The target is a cyclic nucleotide-binding domain-containing protein from Prolixibacteraceae, possibly a single domain of it: MQRVRLILNRRFPFLGKNLLDEIEQHGLIQEVRVGDEILREGQTIKSFPLILEGSLRVVRTEKDGRELLLYLLNPGDVCSMALTCCMGQQQSNVNAIAEKDSLIVRIPVDLLDDWMMRFPEWKSFMMYAYRKRFDELLETIDAIAFLNLDERLERFFRSRFEATGEKLFHGKHQDIAYQLNTSREVVSRLLKKMEQRGMVKLSRNEVDFSALINAKA

The starting binder is a nanobody (VHH) of 126 residues: QVQLVESGGGLVQAGDSLRLSCAASGRTSSNYAMGWFRQALGKEREFVAVINMNTGKTYYTDSVKGRFTISRDNAKNTVYLQMNSLKPEDTAVYYCARAEAYGDVFYVDYDNEKYWGQGTQVTVSS

This is the structural model for those sequences.
Amino acid sequence: MQRVRLILNRRFPFLGKNLLDEIEQHGLIQEVRVGDEILREGQTIKSFPLILEGSLRVVRTEKDGRELLLYLLNPGDVCSMALTCCMGQQQSNVNAIAEKDSLIVRIPVDLLDDWMMRFPEWKSFMMYAYRKRFDELLETIDAIAFLNLDERLERFFRSRFEATGEKLFHGKHQDIAYQLNTSREVVSRLLKKMEQRGMVKLSRNEVDFSALINAKA
Amino acid sequence: QVQLVESGGGLVQAGDSLRLSCAASGRTSSNYAMGWFRQALGKEREFVAVINMNTGKTYYTDSVKGRFTISRDNAKNTVYLQMNSLKPEDTAVYYCARAEAYGDVFYVDYDNEKYWGQGTQVTVSS
């Protein structure tokens, strides 16, 4: 207990004494080993972890056993999925698995509303944790979209040919970027790469993609 | 790459004052905090004080509250620790650290050396 208080002070120095006392009074200290499941998809959520040492991975699992990593929880993190649970969902949408041997504090979810009302620093911490996870998911979505962008760009030109019969696109790279939900810089870089491979020819406000249309997809 | 340079340490007598400074250089996020941690011989590094560089809000460990004051100079990305009424128990290497901040919350990466200065010795004799 004294060691846990020292770790809490180190990892969460922004939490006040009264909230740290609540964590020590109501939290269940748990040592977990690598590979241990802290939370399973479909499980009713009754507590949420604060990470003191080690690391947890938060994943979704496909039927074939492949894991999709959503994010890691490191020392000083809290699992913000508890917020979603308290807002009307009782079952977990994710698995939480120890990435390495870890020390966590499990906090009953029924304290969440009370602490949100009593401790402004807790409210700030929970909102930050949630926003951090949201930003990480947005970055993952962007990465997935960028990975397929060359296919989407080729499809963009083929679709215009199918619609108009033309093998030239008249417009700025920004116009293409807007339609593909990406940046002008990304489109320009990709078009230059395609030109170097002989797939298009670039001119002022014009992309000649006839080589793409004449080539097999 | 962020670099942190501490200065102002030394040998003083109990009851004296010292002022530490830490200048940060290099790329910074839009929201960050800076602070001071200390490590006495044979002990773990402990939190002393942090200031949110955007809001100016300060946090102190209980043992220094009322004696130490952290402040900032936004123009130079510099923080200061004014240490008054020093005690022999304050003897330690004082490290400057940079932390990611969001509102009143900040995260300290204890395992990544690039967020820490080299330290400055403060010795308080009785």

Residues are numbered sequentially along each chain, not by an antibody scheme. Every structure here is computed, and every statement about binding is inferred from those models rather than measured.

The site on the target brings together two stretches of sequence. One runs from the helical Arg10 and Arg11 into a loop carrying Phe12, Pro13 and Phe14. The other is helical and presents Ser124, Phe125, Tyr128 and Arg131, with the loop residues Pro75 and Gly76 nearby. The surface therefore mixes nonpolar rings with positive charges.

The starting nanobody engages it mostly through CDR3, its third binding loop. Binder Val105 sits among target Phe14, Ser124, Phe125 and Tyr128, while binder Phe106 covers target Pro13 and Phe14. The loop's Tyr102, Tyr107 and Tyr110 also reach the site. Outside CDR3, framework Phe47 rests on target Pro13, and Tyr59 of CDR2 on target Phe14.

The first variant puts arginine in place of Tyr107 and asparagine in place of Tyr110, and is predicted to bind more weakly than the start. Binder Tyr107 lies against target Gly76, Phe125 and Tyr128, while Tyr110 leans on target Arg10 and hydrogen-bonds to its backbone. The variant cannot be placed reliably on the target, so its contacts are unknown. Trading both rings for polar side chains probably removes useful packing.

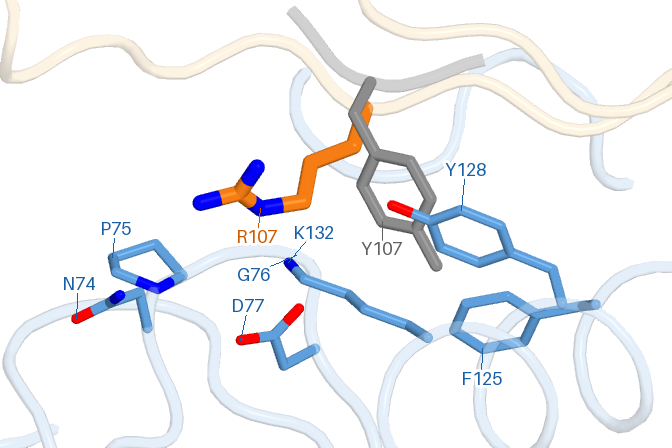
Arginine in place of binder Tyr107 near target Gly76, Phe125 and Tyr128, with the old side chain gray, the new one orange and target residues blue. In every panel, a dashed line is a polar contact in that particular model; a bond that most other predictions lack is treated as absent in the text.

With phenylalanine in place of Val105 and glutamine in place of Tyr110, predicted binding is again weaker than at the start. No dependable model of the complex emerges. Valine already has close neighbors in target Phe14, Phe125 and Tyr128, so another ring may crowd them, although losing the tyrosine beside target Arg10 could equally be responsible.

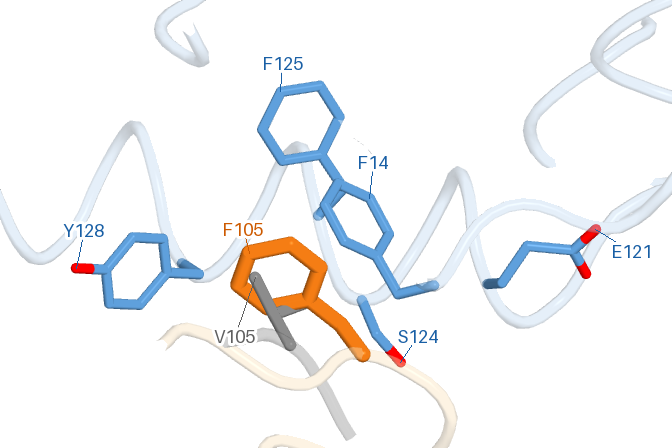
Phenylalanine in place of binder Val105, among target Phe14, Ser124, Phe125 and Tyr128.

Threonine in place of Tyr59, glutamate in place of Asp104 and arginine in place of Tyr110 give a variant expected to bind more weakly, so the start remains the best design so far. Binder Asp104 only grazes target Phe14 and Ser124, whereas both tyrosines make steady contacts. The new binding geometry is uncertain, but threonine may be too short to reach target Phe14, and an arginine near target Arg10 and Arg11 would bring like charges together.

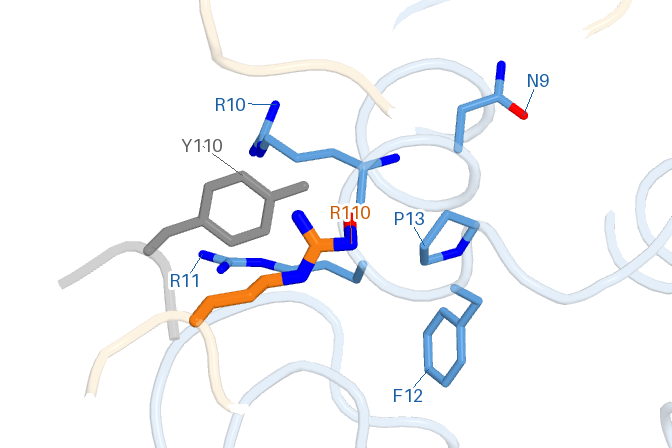
Arginine in place of binder Tyr110, beside the target stretch from Asn9 to Pro13.

The next variant has isoleucine in place of Tyr107 and proline in place of Val108, and is predicted to bind far more tightly. Isoleucine keeps the contacts with target Gly76 and Tyr128 and exchanges Phe125 for Phe14. Where valine only brushes target Arg11, proline settles against target Pro13. The gain comes even though binder Tyr102 loses its hydrogen bond to target Arg131. A compact, branched side chain may fit among the target's rings better than tyrosine, and proline may steady the loop, but their effects cannot be separated here. Both mutations are carried forward.

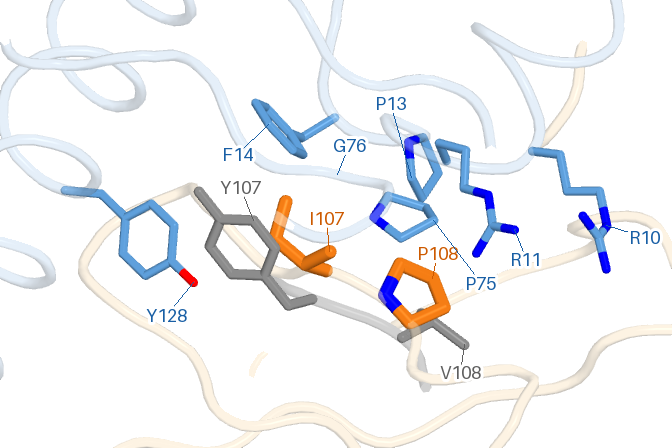
Isoleucine in place of binder Tyr107 and proline in place of Val108, with target Arg11, Pro13, Phe14, Gly76 and Tyr128.

On this background, aspartate in place of Tyr32, glycine in place of Pro108 and phenylalanine in place of Tyr110 make predicted binding much weaker. Position 32, in CDR1, has no lasting contact either way. Glycine gives up the contact with target Pro13, and the ring at 110 moves to that proline, leaving target Arg10 and Arg11 and losing its hydrogen bond. The nanobody shifts as a whole, and its Ile107 leaves target Gly76. Binder Phe37 now touches target Arg10, while binder Glu44 and Asp111 form salt bridges with target Arg3 and Arg10, respectively. New contacts in a displaced complex evidently need not repay those lost, and the variant is dropped.

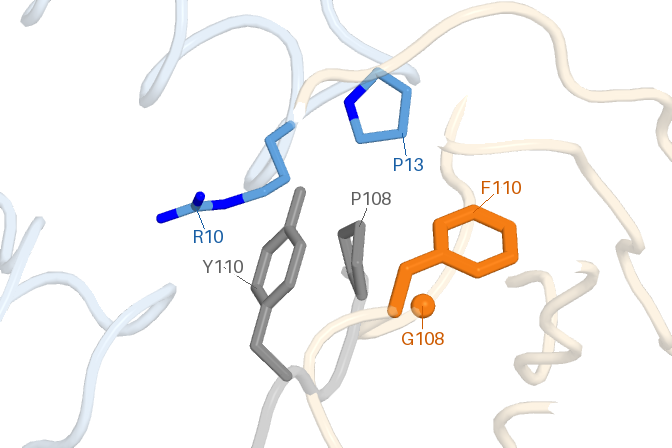
Phenylalanine in place of binder Tyr110 and glycine in place of Pro108 near target Arg10 and Pro13, with the old binder laid onto the new pose.

A variant with glycine in place of Pro108 and histidine in place of Tyr110 is predicted to bind far more weakly than the best design so far. It finds no convincing position on the target. Glycine has no side chain to offer target Pro13 and may loosen the loop, while the smaller, more polar histidine may cover target Arg10 and Arg11 less well than tyrosine.

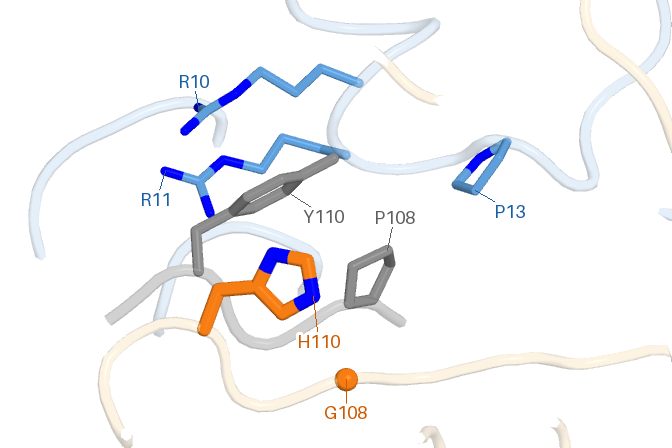
Histidine in place of binder Tyr110 and glycine in place of Pro108 near target Arg10, Arg11 and Pro13, with the variant laid onto the earlier design's pose.

Glutamine in place of Ile107, together with tryptophan in place of Pro108, also weakens computed binding sharply. The model is too uncertain to show new contacts. Glutamine would bring a polar amide to where isoleucine meets target Phe14, Gly76 and Tyr128, and tryptophan may be too bulky for the space beside target Pro13.

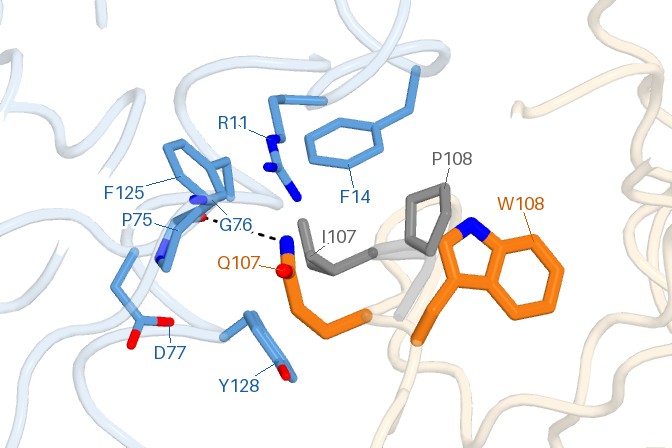
Glutamine in place of binder Ile107 and tryptophan in place of Pro108, with target Arg11, Phe14, Gly76 and Tyr128.

Next come phenylalanine in place of Tyr102 and methionine in place of Phe106, and the variant is predicted to bind more weakly. The ring at 102 stays on target Tyr128 and Arg131 and adds Met127. Methionine, however, only skims target Arg11, Pro13 and Phe14, where the old ring rests firmly on Pro13 and Phe14. That lost packing is the likelier cause, perhaps because a flexible chain holds its place less well. Neither mutation is kept.

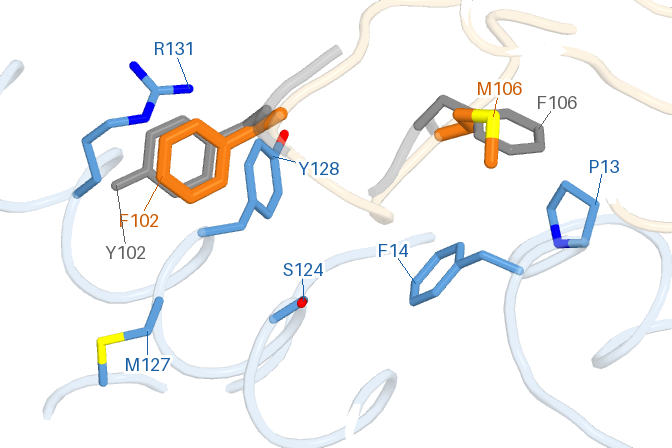
Phenylalanine in place of binder Tyr102 and methionine in place of Phe106, with target Pro13, Phe14, Met127, Tyr128 and Arg131.

Combining valine in place of Phe106, phenylalanine in place of Ile107 and serine in place of Tyr110 gives much weaker predicted binding. Without a trustworthy complex, only the old contacts offer clues. Valine may fall short of target Pro13 and Phe14, phenylalanine returns a large ring to the space by target Gly76 and Tyr128, and serine offers little surface to target Arg10 and Arg11.

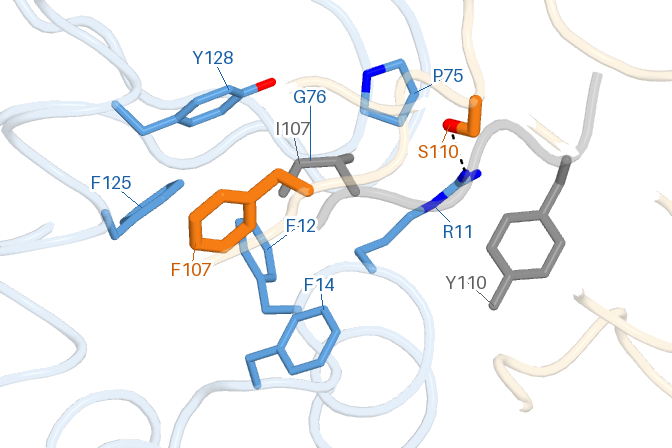
Phenylalanine in place of binder Ile107 and serine in place of Tyr110, with target Arg11, Phe14, Gly76 and Tyr128.

Another variant carries isoleucine in place of Val105, tyrosine in place of Phe106 and valine in place of Ile107, and is expected to bind far more weakly. Its placement on the target is unresolved. Each mutation is chemically modest, adding a carbon, adding a hydroxyl or removing a carbon. Yet the original residues all converge on target Phe14, which suggests a closely fitted patch where small changes in shape add up.

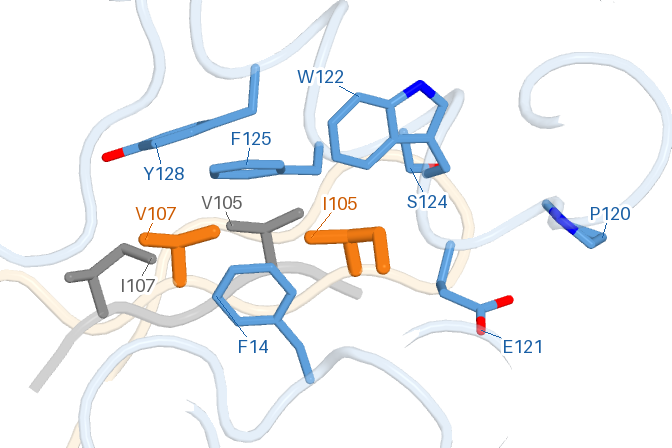
Isoleucine in place of binder Val105 and valine in place of Ile107, with target Phe14, Ser124, Phe125 and Tyr128.

With isoleucine in place of Ala99 and glutamate in place of Asp111, the nanobody is predicted to bind more tightly. Aspartate has no stable partner on the target, but glutamate, longer by one methylene, forms a salt bridge with target Arg11. Binder Ile107 also gains target Phe125, while binder Tyr59 loses target Phe14. The longer reach of the acid is a plausible explanation. Position 99 makes no steady target contact before or after, so contacts cannot say what it contributes. Both mutations join the best design so far.

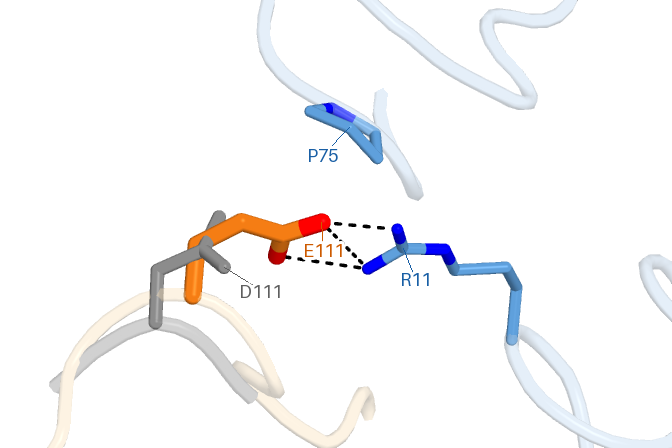
Glutamate in place of binder Asp111, with target Arg11 and Pro75.

Phenylalanine in place of Tyr102 and valine in place of Pro108 then tighten predicted binding further. Phenylalanine again adds target Met127 to its contacts with Tyr128 and Arg131. The restored valine touches target Arg11 and Pro13, and its backbone hydrogen-bonds with Arg11, including a link between the two main chains. Proline lacks a backbone NH, which may explain why valine pairs better here. Binder Ile107 gains target Arg11 and Phe12, and binder Tyr59 returns to target Phe14. The same valine hardly engages the target in the starting design, so its role appears to depend on its neighbors. Both mutations are kept.

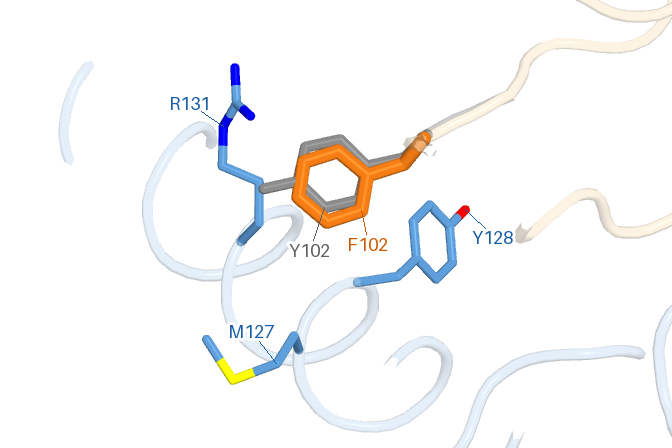
Phenylalanine in place of binder Tyr102, with target Met127, Tyr128 and Arg131.

A variant with tyrosine in place of Ile107, glycine in place of Val108 and aspartate in place of Glu111 is predicted to bind much more weakly. It yields no reliable complex and is discarded. All the replaced residues engage target Arg11, through packing, backbone hydrogen bonds or a salt bridge. A bulkier ring, a more flexible backbone and a shorter acid could together undo that arrangement.

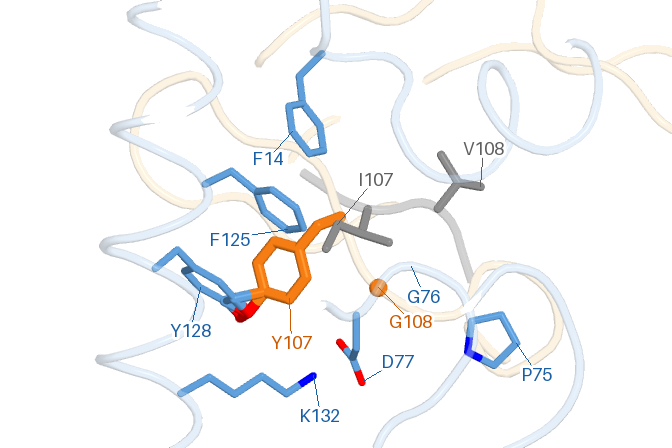
Tyrosine in place of binder Ile107 and glycine in place of Val108, with target Phe14, Gly76, Phe125 and Tyr128.

Tyrosine in place of Phe102, isoleucine in place of Phe106 and phenylalanine in place of Tyr110 produce a variant predicted to bind more tightly than the best design so far. Tyrosine gives up target Met127 but recovers the hydrogen bond to target Arg131. Isoleucine keeps target Pro13 and releases Phe14. Phenylalanine stays against target Arg10 and Arg11 without the hydrogen bond, suggesting that the ring matters more here than the hydroxyl. Elsewhere, binder Phe47 gains target Asn9 and Arg10, and binder Val50 reaches target Pro13, perhaps because a smaller residue at 106 lets them approach. The mutations are kept as a group, with no single one shown to be responsible.

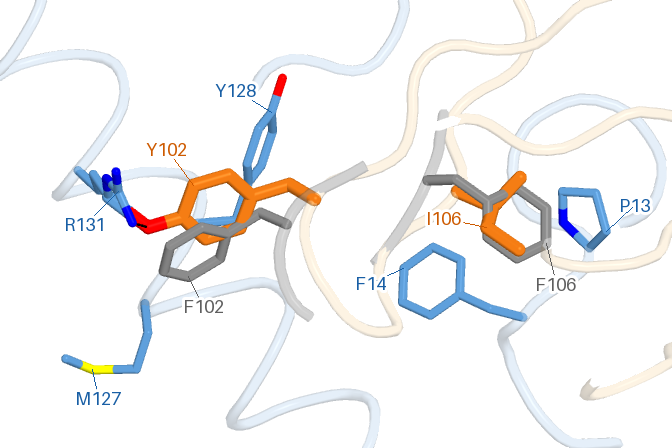
Isoleucine in place of binder Phe106 and tyrosine in place of Phe102, with target Pro13, Phe14, Met127, Tyr128 and Arg131.

This variant is the best design overall: QVQLVESGGGLVQAGDSLRLSCAASGRTSSNYAMGWFRQALGKEREFVAVINMNTGKTYYTDSVKGRFTISRDNAKNTVYLQMNSLKPEDTAVYYCARIEAYGDVIIVDFENEKYWGQGTQVTVSS

It is predicted to bind far more tightly than the start, with a confidently modelled interface. Its net mutations are isoleucine in place of each of Ala99, Phe106 and Tyr107, phenylalanine in place of Tyr110 and glutamate in place of Asp111. Its framework also holds target Arg10, through a salt bridge from Glu44 and a hydrogen bond from the backbone of Arg45.

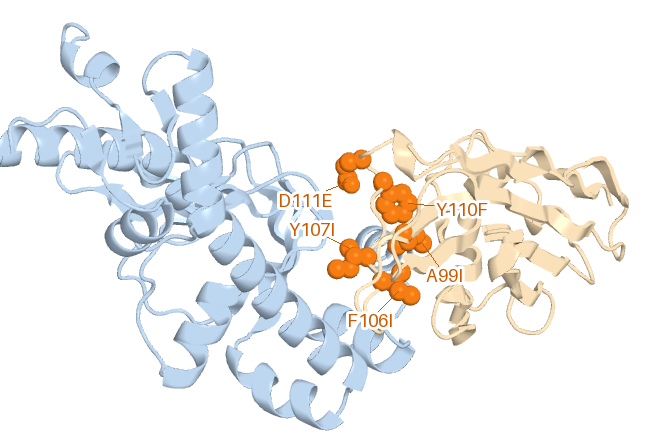
The whole final complex, with the target pale blue, the binder pale orange and the side chains that differ from the start as orange spheres.

Against this target, the predictions favor a run of compact, branched, nonpolar side chains in CDR3. Binder Val105 and Ile107 fit against target Phe125 and Tyr128, binder Ile106 and Val108 cover target Pro13, and the backbone at 108 pairs with target Arg11. Around this core they favor an aromatic ring at binder position 102 for target Tyr128 and Arg131, and tyrosine or phenylalanine at 110 for target Arg10 and Arg11. Binder glutamates at 44 and 111 complement those same two arginines, while binder Phe47, Val50 and Tyr59 close around target Pro13.

The predictions disfavor variants with glycine or tryptophan at binder position 108, polar or aromatic residues at 107, larger side chains at 105, or small, polar or positive replacements for the ring at 110. Because the mutations come in groups, these preferences are best supported in the combinations modelled.